# Side-chain swaps in a minibinder against a DUF5655 domain-containing protein

The binder covered two adjoining surfaces of its target, a DUF5655 domain-containing protein. Helix 1 of the 66-residue minibinder lay along the target's N-terminal helices, helix 2 met neighbouring loops, and helix 3 crossed a face of β-strands. All structures and binding outcomes were computed, and none came from measurement.

Target sequence: MADQLKEFLNGKTEYTLSLFRFFIDELNTLGMFEVKATKTMIALQSTVKFAYVTHLGKNFIHIVLPFNQPFDNQLCFSKIANVPGTNQFNHHLRIYNAEDFNDEVMYFLKLAYEGNYHA

Starting binder sequence: SPPFESLSPPGQIARLREYIDEARERSRALGPAAAAKALAPNDGDTPEGKKRLAELEREIFLLQPQ

Computed backbone of the complex, before any changes:
């Protein structure tokens, strides 16, 4: 498990690793959560798995929030994908800098953390 | 040292911060050109990238309670 986390972090730019650390620190302001790593992603868990980090790019981190309804017309989401045959809507966003953790993003991170709209 | 998954949530966060900082030190030592060379292009616009995204979306679904 720790090896998968280290492997996920290996070979990434210093810039993006700094963004990821900033993200973890921002999430910590919401309350306690657990970290689960797989071969392909990191899951973040309160009472539910509320957020996923799926990619550390050259200058961004890619985050997915699974909700039970689409929150359309939000600037922060680049894509909302329904999982066919389910009520799960994966909300995709990318963070390119610390300022992208704005009020809109933090609102949805808190909403996901609370679990009231969890799929 | 104890396994990562056995740590309390605050312990996991502290250990994750350490792992990130260690990875940053390694990346800093390699320099920007070497780090940039190690990264794959953004996958959103290619057939392989779209396939990988769909696989991740399915994996996310399977990780949720059914």
């Amino acid at each position: 498990m720790a090896d998968q986390l280290k492997e996920f972090l290996n070979g990434k730019t210093e810039y993006t690793l700094s963004l990821f650390r900033f993200f973890i620190d921002e999430l910590n302001t919401l309350g306690m959560f657990e970290v689960k790593a797989t071969k392909t992603m990191i899951a973040l868990q309160s009472t539910v798995k509320f957020a996923y980090v799926t990619h550390l790019g050259k200058n961004f981190i890619h985050i997915v929030l699974p909700f039970n309804q689409p929150f359309d017309n939000q600037l922060c989401f680049s894509k909302i994908a329904n999982v066919p045959g389910t009520n799960q809507f994966n909300h995709h966003l990318r963070i390119y800098n610390a300022e992208d953790f704005n009020d809109e993003v933090m609102y949805f991170l808190k909403l996901a953390y609370e679990g009231n709209y969890h799929a | 040292s104890p396994p990562f998954e056995s740590l309390s949530p605050p312990g996991q966060i502290a250990r994750l911060r350490e792992y990130i900082d260690e990875a940053r030190e390694r990346s800093r030592a390699l320099g920007p050109a070497a780090a940039a060379k190690a990264l794959a292009p953004n996958d959103g616009d290619t057939p392989e990238g779209k396939k990988r995204l769909a696989e991740l979306e399915r994996e996310i679904f399977l990780l949720q309670p059914q």

Each mutant was built on the best design so far, initially the starting binder, and compared with it.

## 1. Leu39 to Tyr

Swapping Leu39 to Tyr in helix 2 appeared to impair predicted binding severely. The leucine had rested against target Lys12, Thr13 and Lys58, whereas the mutant could not be placed reliably. An aromatic ring may have been too bulky for these loops.

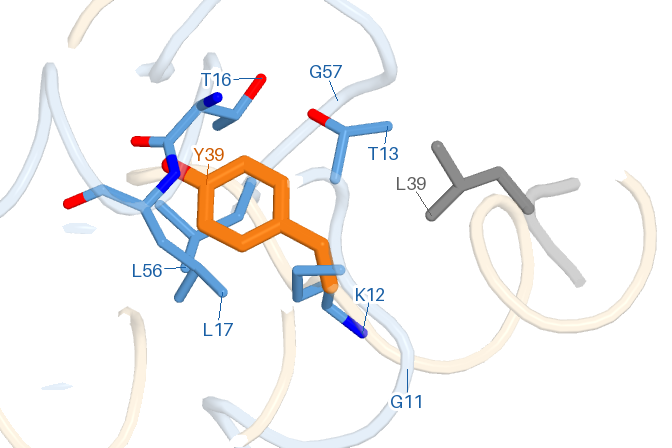
Leu39 to Tyr, overlaid on the earlier pose near target Lys12 and Thr13, with the old side chain gray, the new one orange and target residues blue. Dashes in these pictures mark polar contacts in a single prediction; the discussion ignores those that don't recur across predictions.

## 2. Leu56 to Ile and Glu59 to His

On this prediction, swapping Leu56 to Ile and Glu59 to His in helix 3 would make binding much weaker. Leu56 had contacted target Met41 and Thr54, while Glu59 touched Met41 and hydrogen-bonded to target Thr40. No dependable complex emerged, and neither swap could be blamed individually.

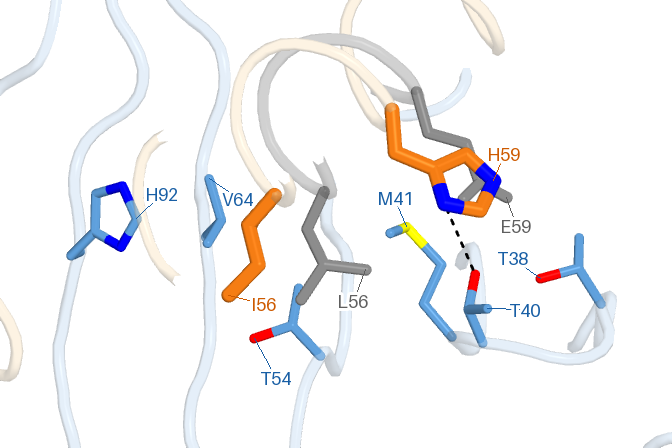
Leu56 to Ile and Glu59 to His, with target Thr40, Met41 and Thr54.

## 3. Ile20 to Ala

The affinity of the Ile20 to Ala mutant was estimated to be far below that of the best design so far. From helix 1, the isoleucine had nestled among target Leu9, Leu17, Phe20 and Arg21. The mutant's position was uncertain, probably because a methyl group could not fill this largely hydrophobic patch.

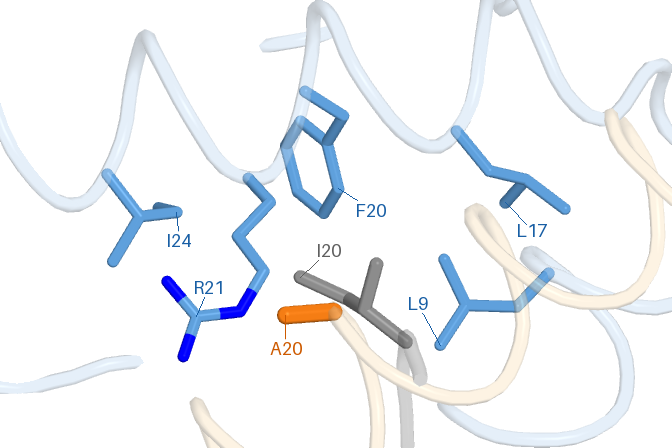
Ile20 to Ala, overlaid on the earlier pose near target Leu9, Leu17 and Phe20.

## 4. Tyr19 to Arg

For Tyr19 to Arg, also in helix 1, predicted affinity was much lower. The ring had covered target Ala2, Leu5 and Lys6, and the mutant found no convincing binding mode. Arginine presumably sacrificed flat packing surface while bringing positive charge near that lysine.

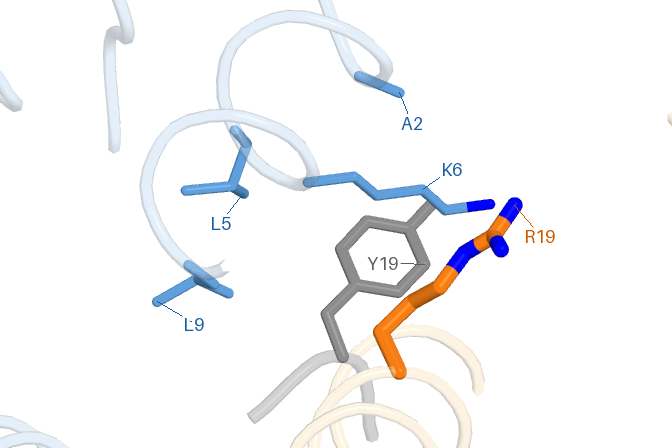
Tyr19 to Arg, overlaid on the earlier pose near target Ala2, Leu5 and Lys6.

## 5. Pro65 to Tyr

Swapping Pro65 to Tyr in the C-terminal tail appeared to impair modelled binding greatly. The proline had made no consistent target contact, and the mutant could not be positioned with confidence, so contacts did not explain the loss. The starting binder remained the best design so far.

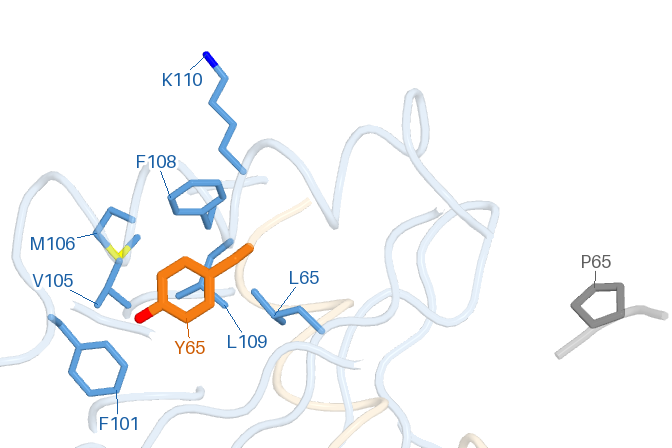
Pro65 to Tyr, overlaid on the earlier pose, with target Phe101, Val105 and Leu109.

## 6. Gly44 to Pro

On this prediction, Gly44 to Pro would make binding stronger, and the swap was carried forward. In the loop between helices 2 and 3, glycine had lacked a steady partner, whereas proline lay against target His55 and Phe60. Its ring plausibly supplied nonpolar surface and stiffened the loop. Elsewhere, binder Ile13 and Arg17 gained contacts with target Asn28.

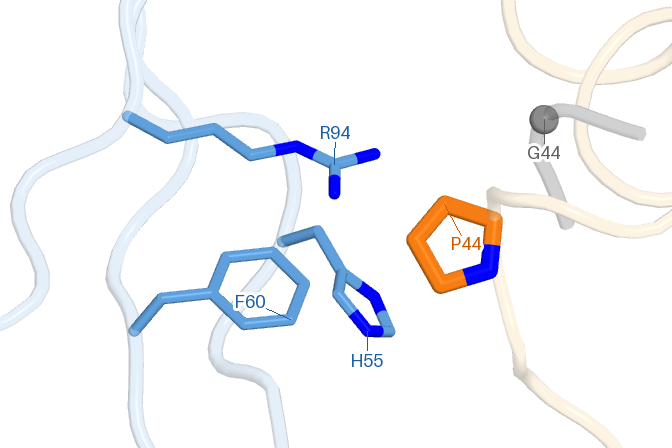
Gly44 to Pro, with target His55, Phe60 and Arg94.

## 7. Pro44 to Asp and Glu59 to Met

With Pro44 to Asp and Glu59 to Met, affinity was estimated to be far lower than that of the best design so far. The swaps removed the ring facing target His55 and Phe60 and the carboxylate bonded to target Thr40. No trustworthy arrangement resulted, and either loss could have been responsible.

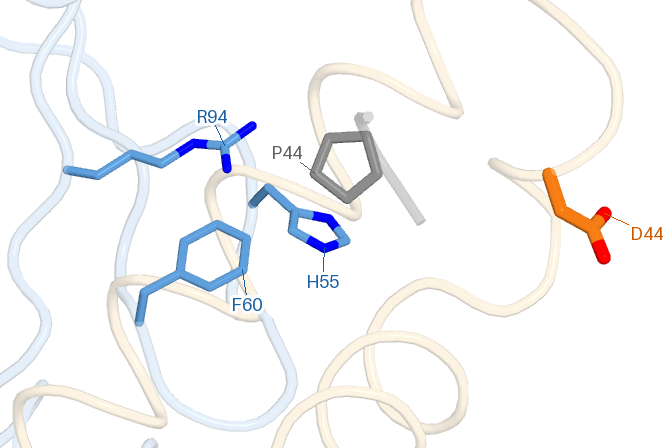
Pro44 to Asp, overlaid on the earlier pose near target His55, Phe60 and Arg94.

## 8. Ala33 to Glu and Leu63 to Phe

For Ala33 to Glu with Leu63 to Phe, predicted affinity was higher, and both swaps were retained. Position 33, in helix 2, had no persistent target contact before or after. In helix 3, Leu63 had touched target Thr38 and Tyr52, with a backbone hydrogen bond to Lys49. Phenylalanine spread across target Lys36, Thr38, Met41, Ala43 and Lys49. This broader packing was the likelier cause, although neither swap was tested alone.

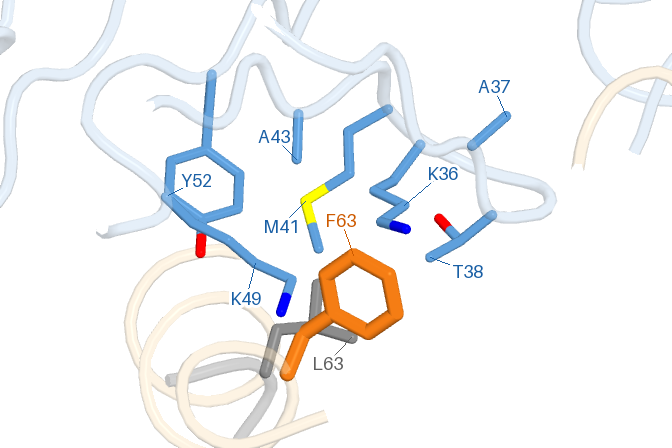
Leu63 to Phe, with target Lys36, Thr38, Met41, Ala43 and Lys49.

## 9. Ala35 to Val

Swapping Ala35 to Val in helix 2 appeared to improve predicted binding, and valine was kept. Alanine had reached only target Thr13. Valine also met target Lys12, with which binder Leu39 regained a contact lost in the preceding mutant. The branched side chain probably fitted this loop more snugly.

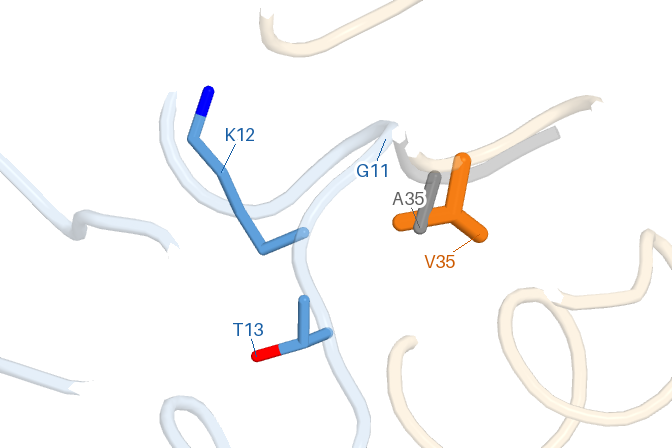
Ala35 to Val, with target Gly11, Lys12 and Thr13.

## 10. Phe4 to Leu and Arg24 to Gln

On this prediction, Phe4 to Leu with Arg24 to Gln would leave binding about the same, and neither was adopted. Near the binder's N-terminus, Phe4 had leaned on target Met1, Leu5 and Val35, while leucine only grazed the latter two. In helix 1, glutamine preserved arginine's contacts with target Leu17 and Ser18, adding hydrogen bonds to target Arg21 and the Glu14 backbone. These bonds, and relief of repulsion from Arg21, may have offset the poorer packing.

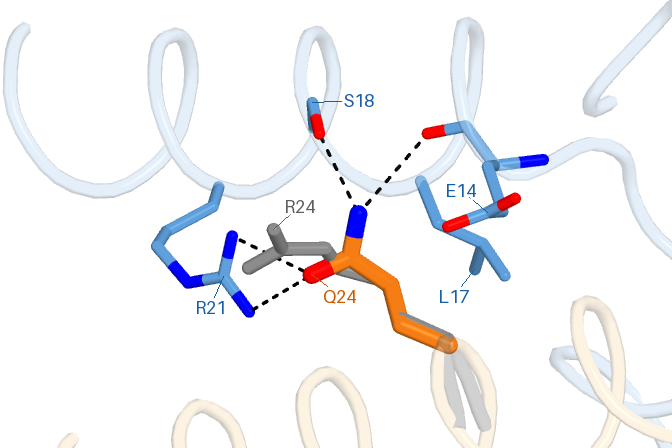
Arg24 to Gln, with target Glu14, Leu17, Ser18 and Arg21.

## 11. Arg24 to Met and Leu39 to Asp

The affinity of the mutant combining Arg24 to Met and Leu39 to Asp was estimated to be lower. Methionine touched target Leu17 and Ser18 but lost the hydrogen bond to the serine. Aspartate exchanged leucine's packing against target Lys12 and Lys58 for a salt bridge to Lys12. That bridge seemingly failed to compensate, though the two swaps' effects could not be separated.

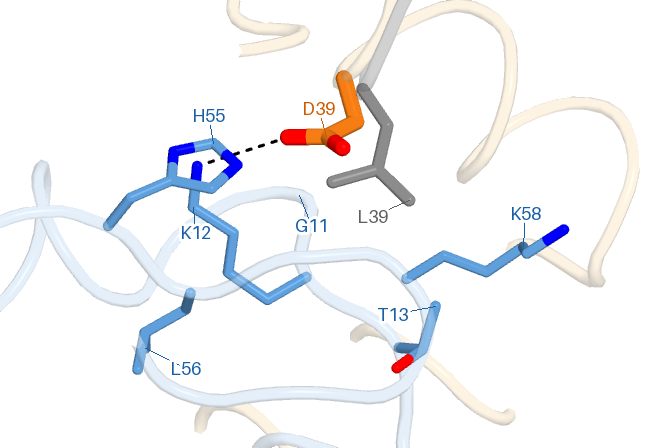
Leu39 to Asp, with target Lys12, Thr13 and Lys58.

## 12. Glu57 to Asp

For Glu57 to Asp in helix 3, computed affinity was similar, and glutamate stayed. Both acids formed a salt bridge with target Lys79 and hydrogen bonds with target Asn90 and His92, suggesting that this polar site accepted either length.

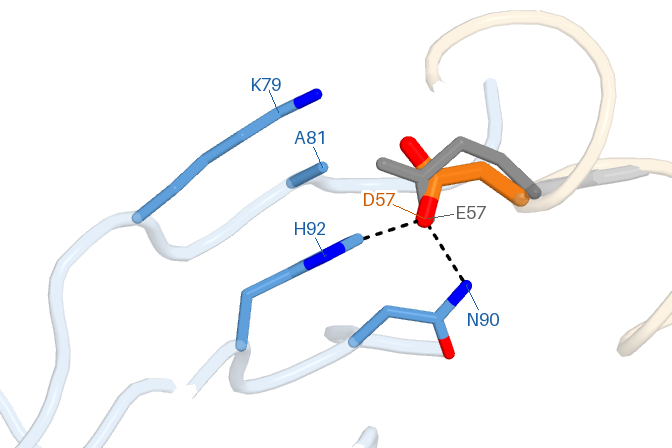
Glu57 to Asp, with target Lys79, Asn90 and His92.

## 13. Tyr19 to Phe

Swapping Tyr19 to Phe appeared to have essentially no effect on predicted binding, so tyrosine remained. Phenylalanine covered the same target residues, Ala2, Leu5 and Lys6. Together with the arginine mutant, this implied that the ring mattered and the hydroxyl was dispensable.

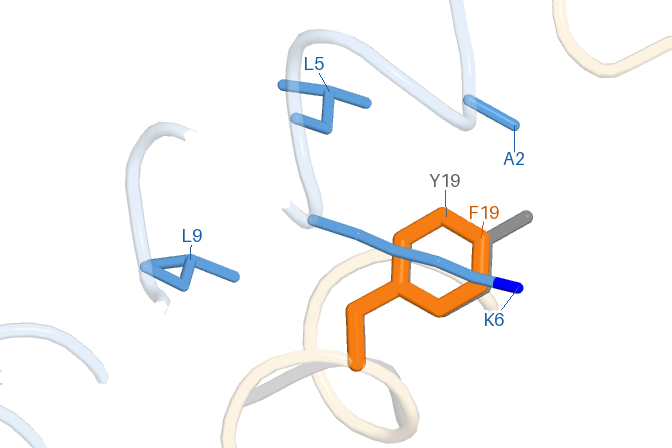
Tyr19 to Phe, with target Ala2, Leu5 and Lys6.

## 14. Glu59 to Gln

On this prediction, Glu59 to Gln would make binding weaker. The amide preserved the hydrogen bond to target Thr40, although binder Gln64 lost its backbone bond to target Lys49. Local contacts did not explain the decline. The negative charge may have mattered, consistent with the double mutants carrying histidine or methionine here.

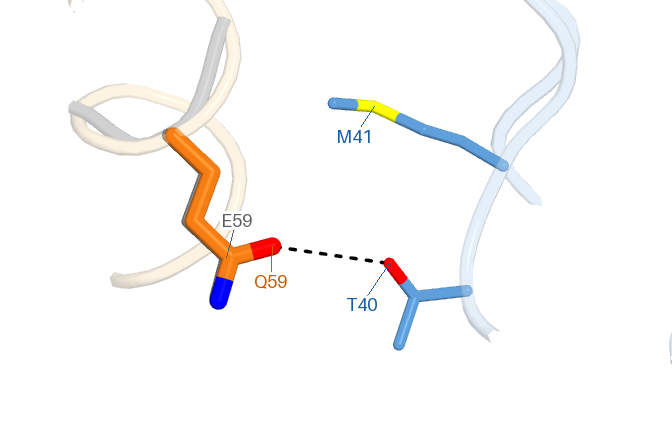
Glu59 to Gln, with target Thr40 and Met41.

## 15. Pro44 to Lys

The affinity of the Pro44 to Lys mutant was estimated to be below that of the best design so far. Lysine still touched target His55, but neighbouring binder Asp45 lost its salt bridge to target Arg94, and binder Leu53 parted from target His92. Proline's contribution may therefore have lain partly in shaping the loop.

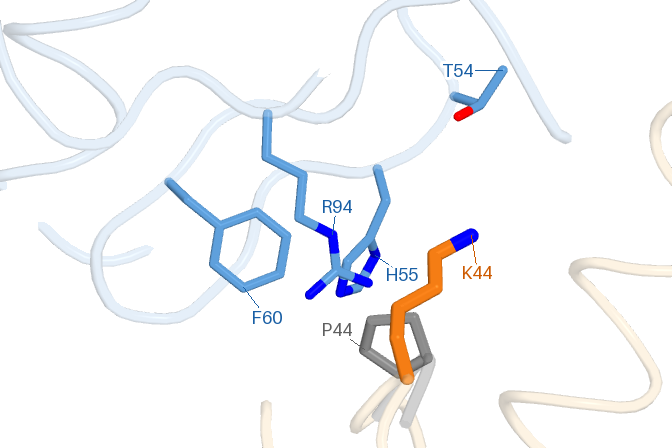
Pro44 to Lys, with target His55, Phe60 and Arg94.

## 16. Ile13 to Leu and Phe61 to Asn

For Ile13 to Leu with Phe61 to Asn, predicted affinity was lower. In helix 1, leucine still reached target Asn28 and Phe33 but no longer Met32. In helix 3, phenylalanine had spanned target Val83, Thr86 and Gln88, whereas asparagine met only Val83. Losing the ring was the larger chemical change, but its effect was not isolated.

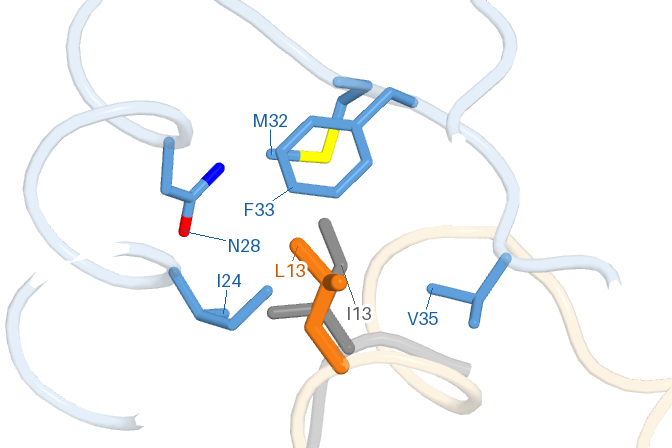
Ile13 to Leu, with target Asn28, Met32 and Phe33.

## The resulting design and the target's preferences

The best design overall was mutant 9, carrying Ala33 to Glu, Ala35 to Val, Gly44 to Pro and Leu63 to Phe. Its interface was modelled confidently, and its predicted binding was far better than that of the starting binder.

Final binder sequence: SPPFESLSPPGQIARLREYIDEARERSRALGPEAVAKALAPNDPDTPEGKKRLAELEREIFLFQPQ

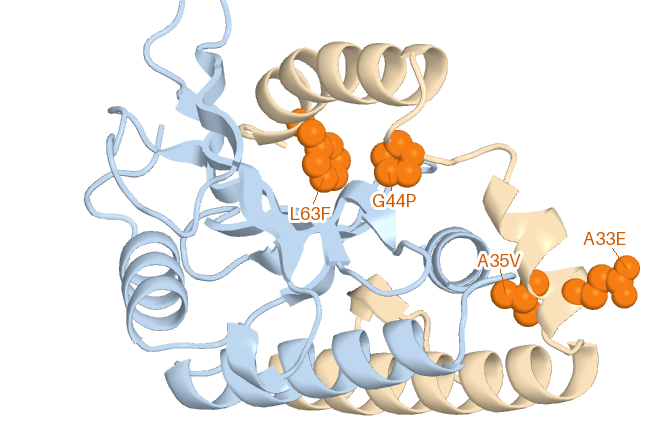
The final complex, with the target pale blue, the binder pale orange and side chains differing from the start as orange spheres.

The predictions favored well-fitted nonpolar side chains across the binder: isoleucine at 20 and an aromatic ring at 19 against the target's helices, valine at 35 and leucine at 39 against its loops, and proline at 44. Phenylalanines at 61 and 63 also seemed preferred, on evidence from paired swaps only. Among polar positions, 59 favored glutamate, while 57 accepted either acid. The predictions argued against shrinking Ile20, placing arginine at 19 or tyrosine at 39, neutralising Glu59, and replacing Pro44 with lysine or Pro65 with tyrosine.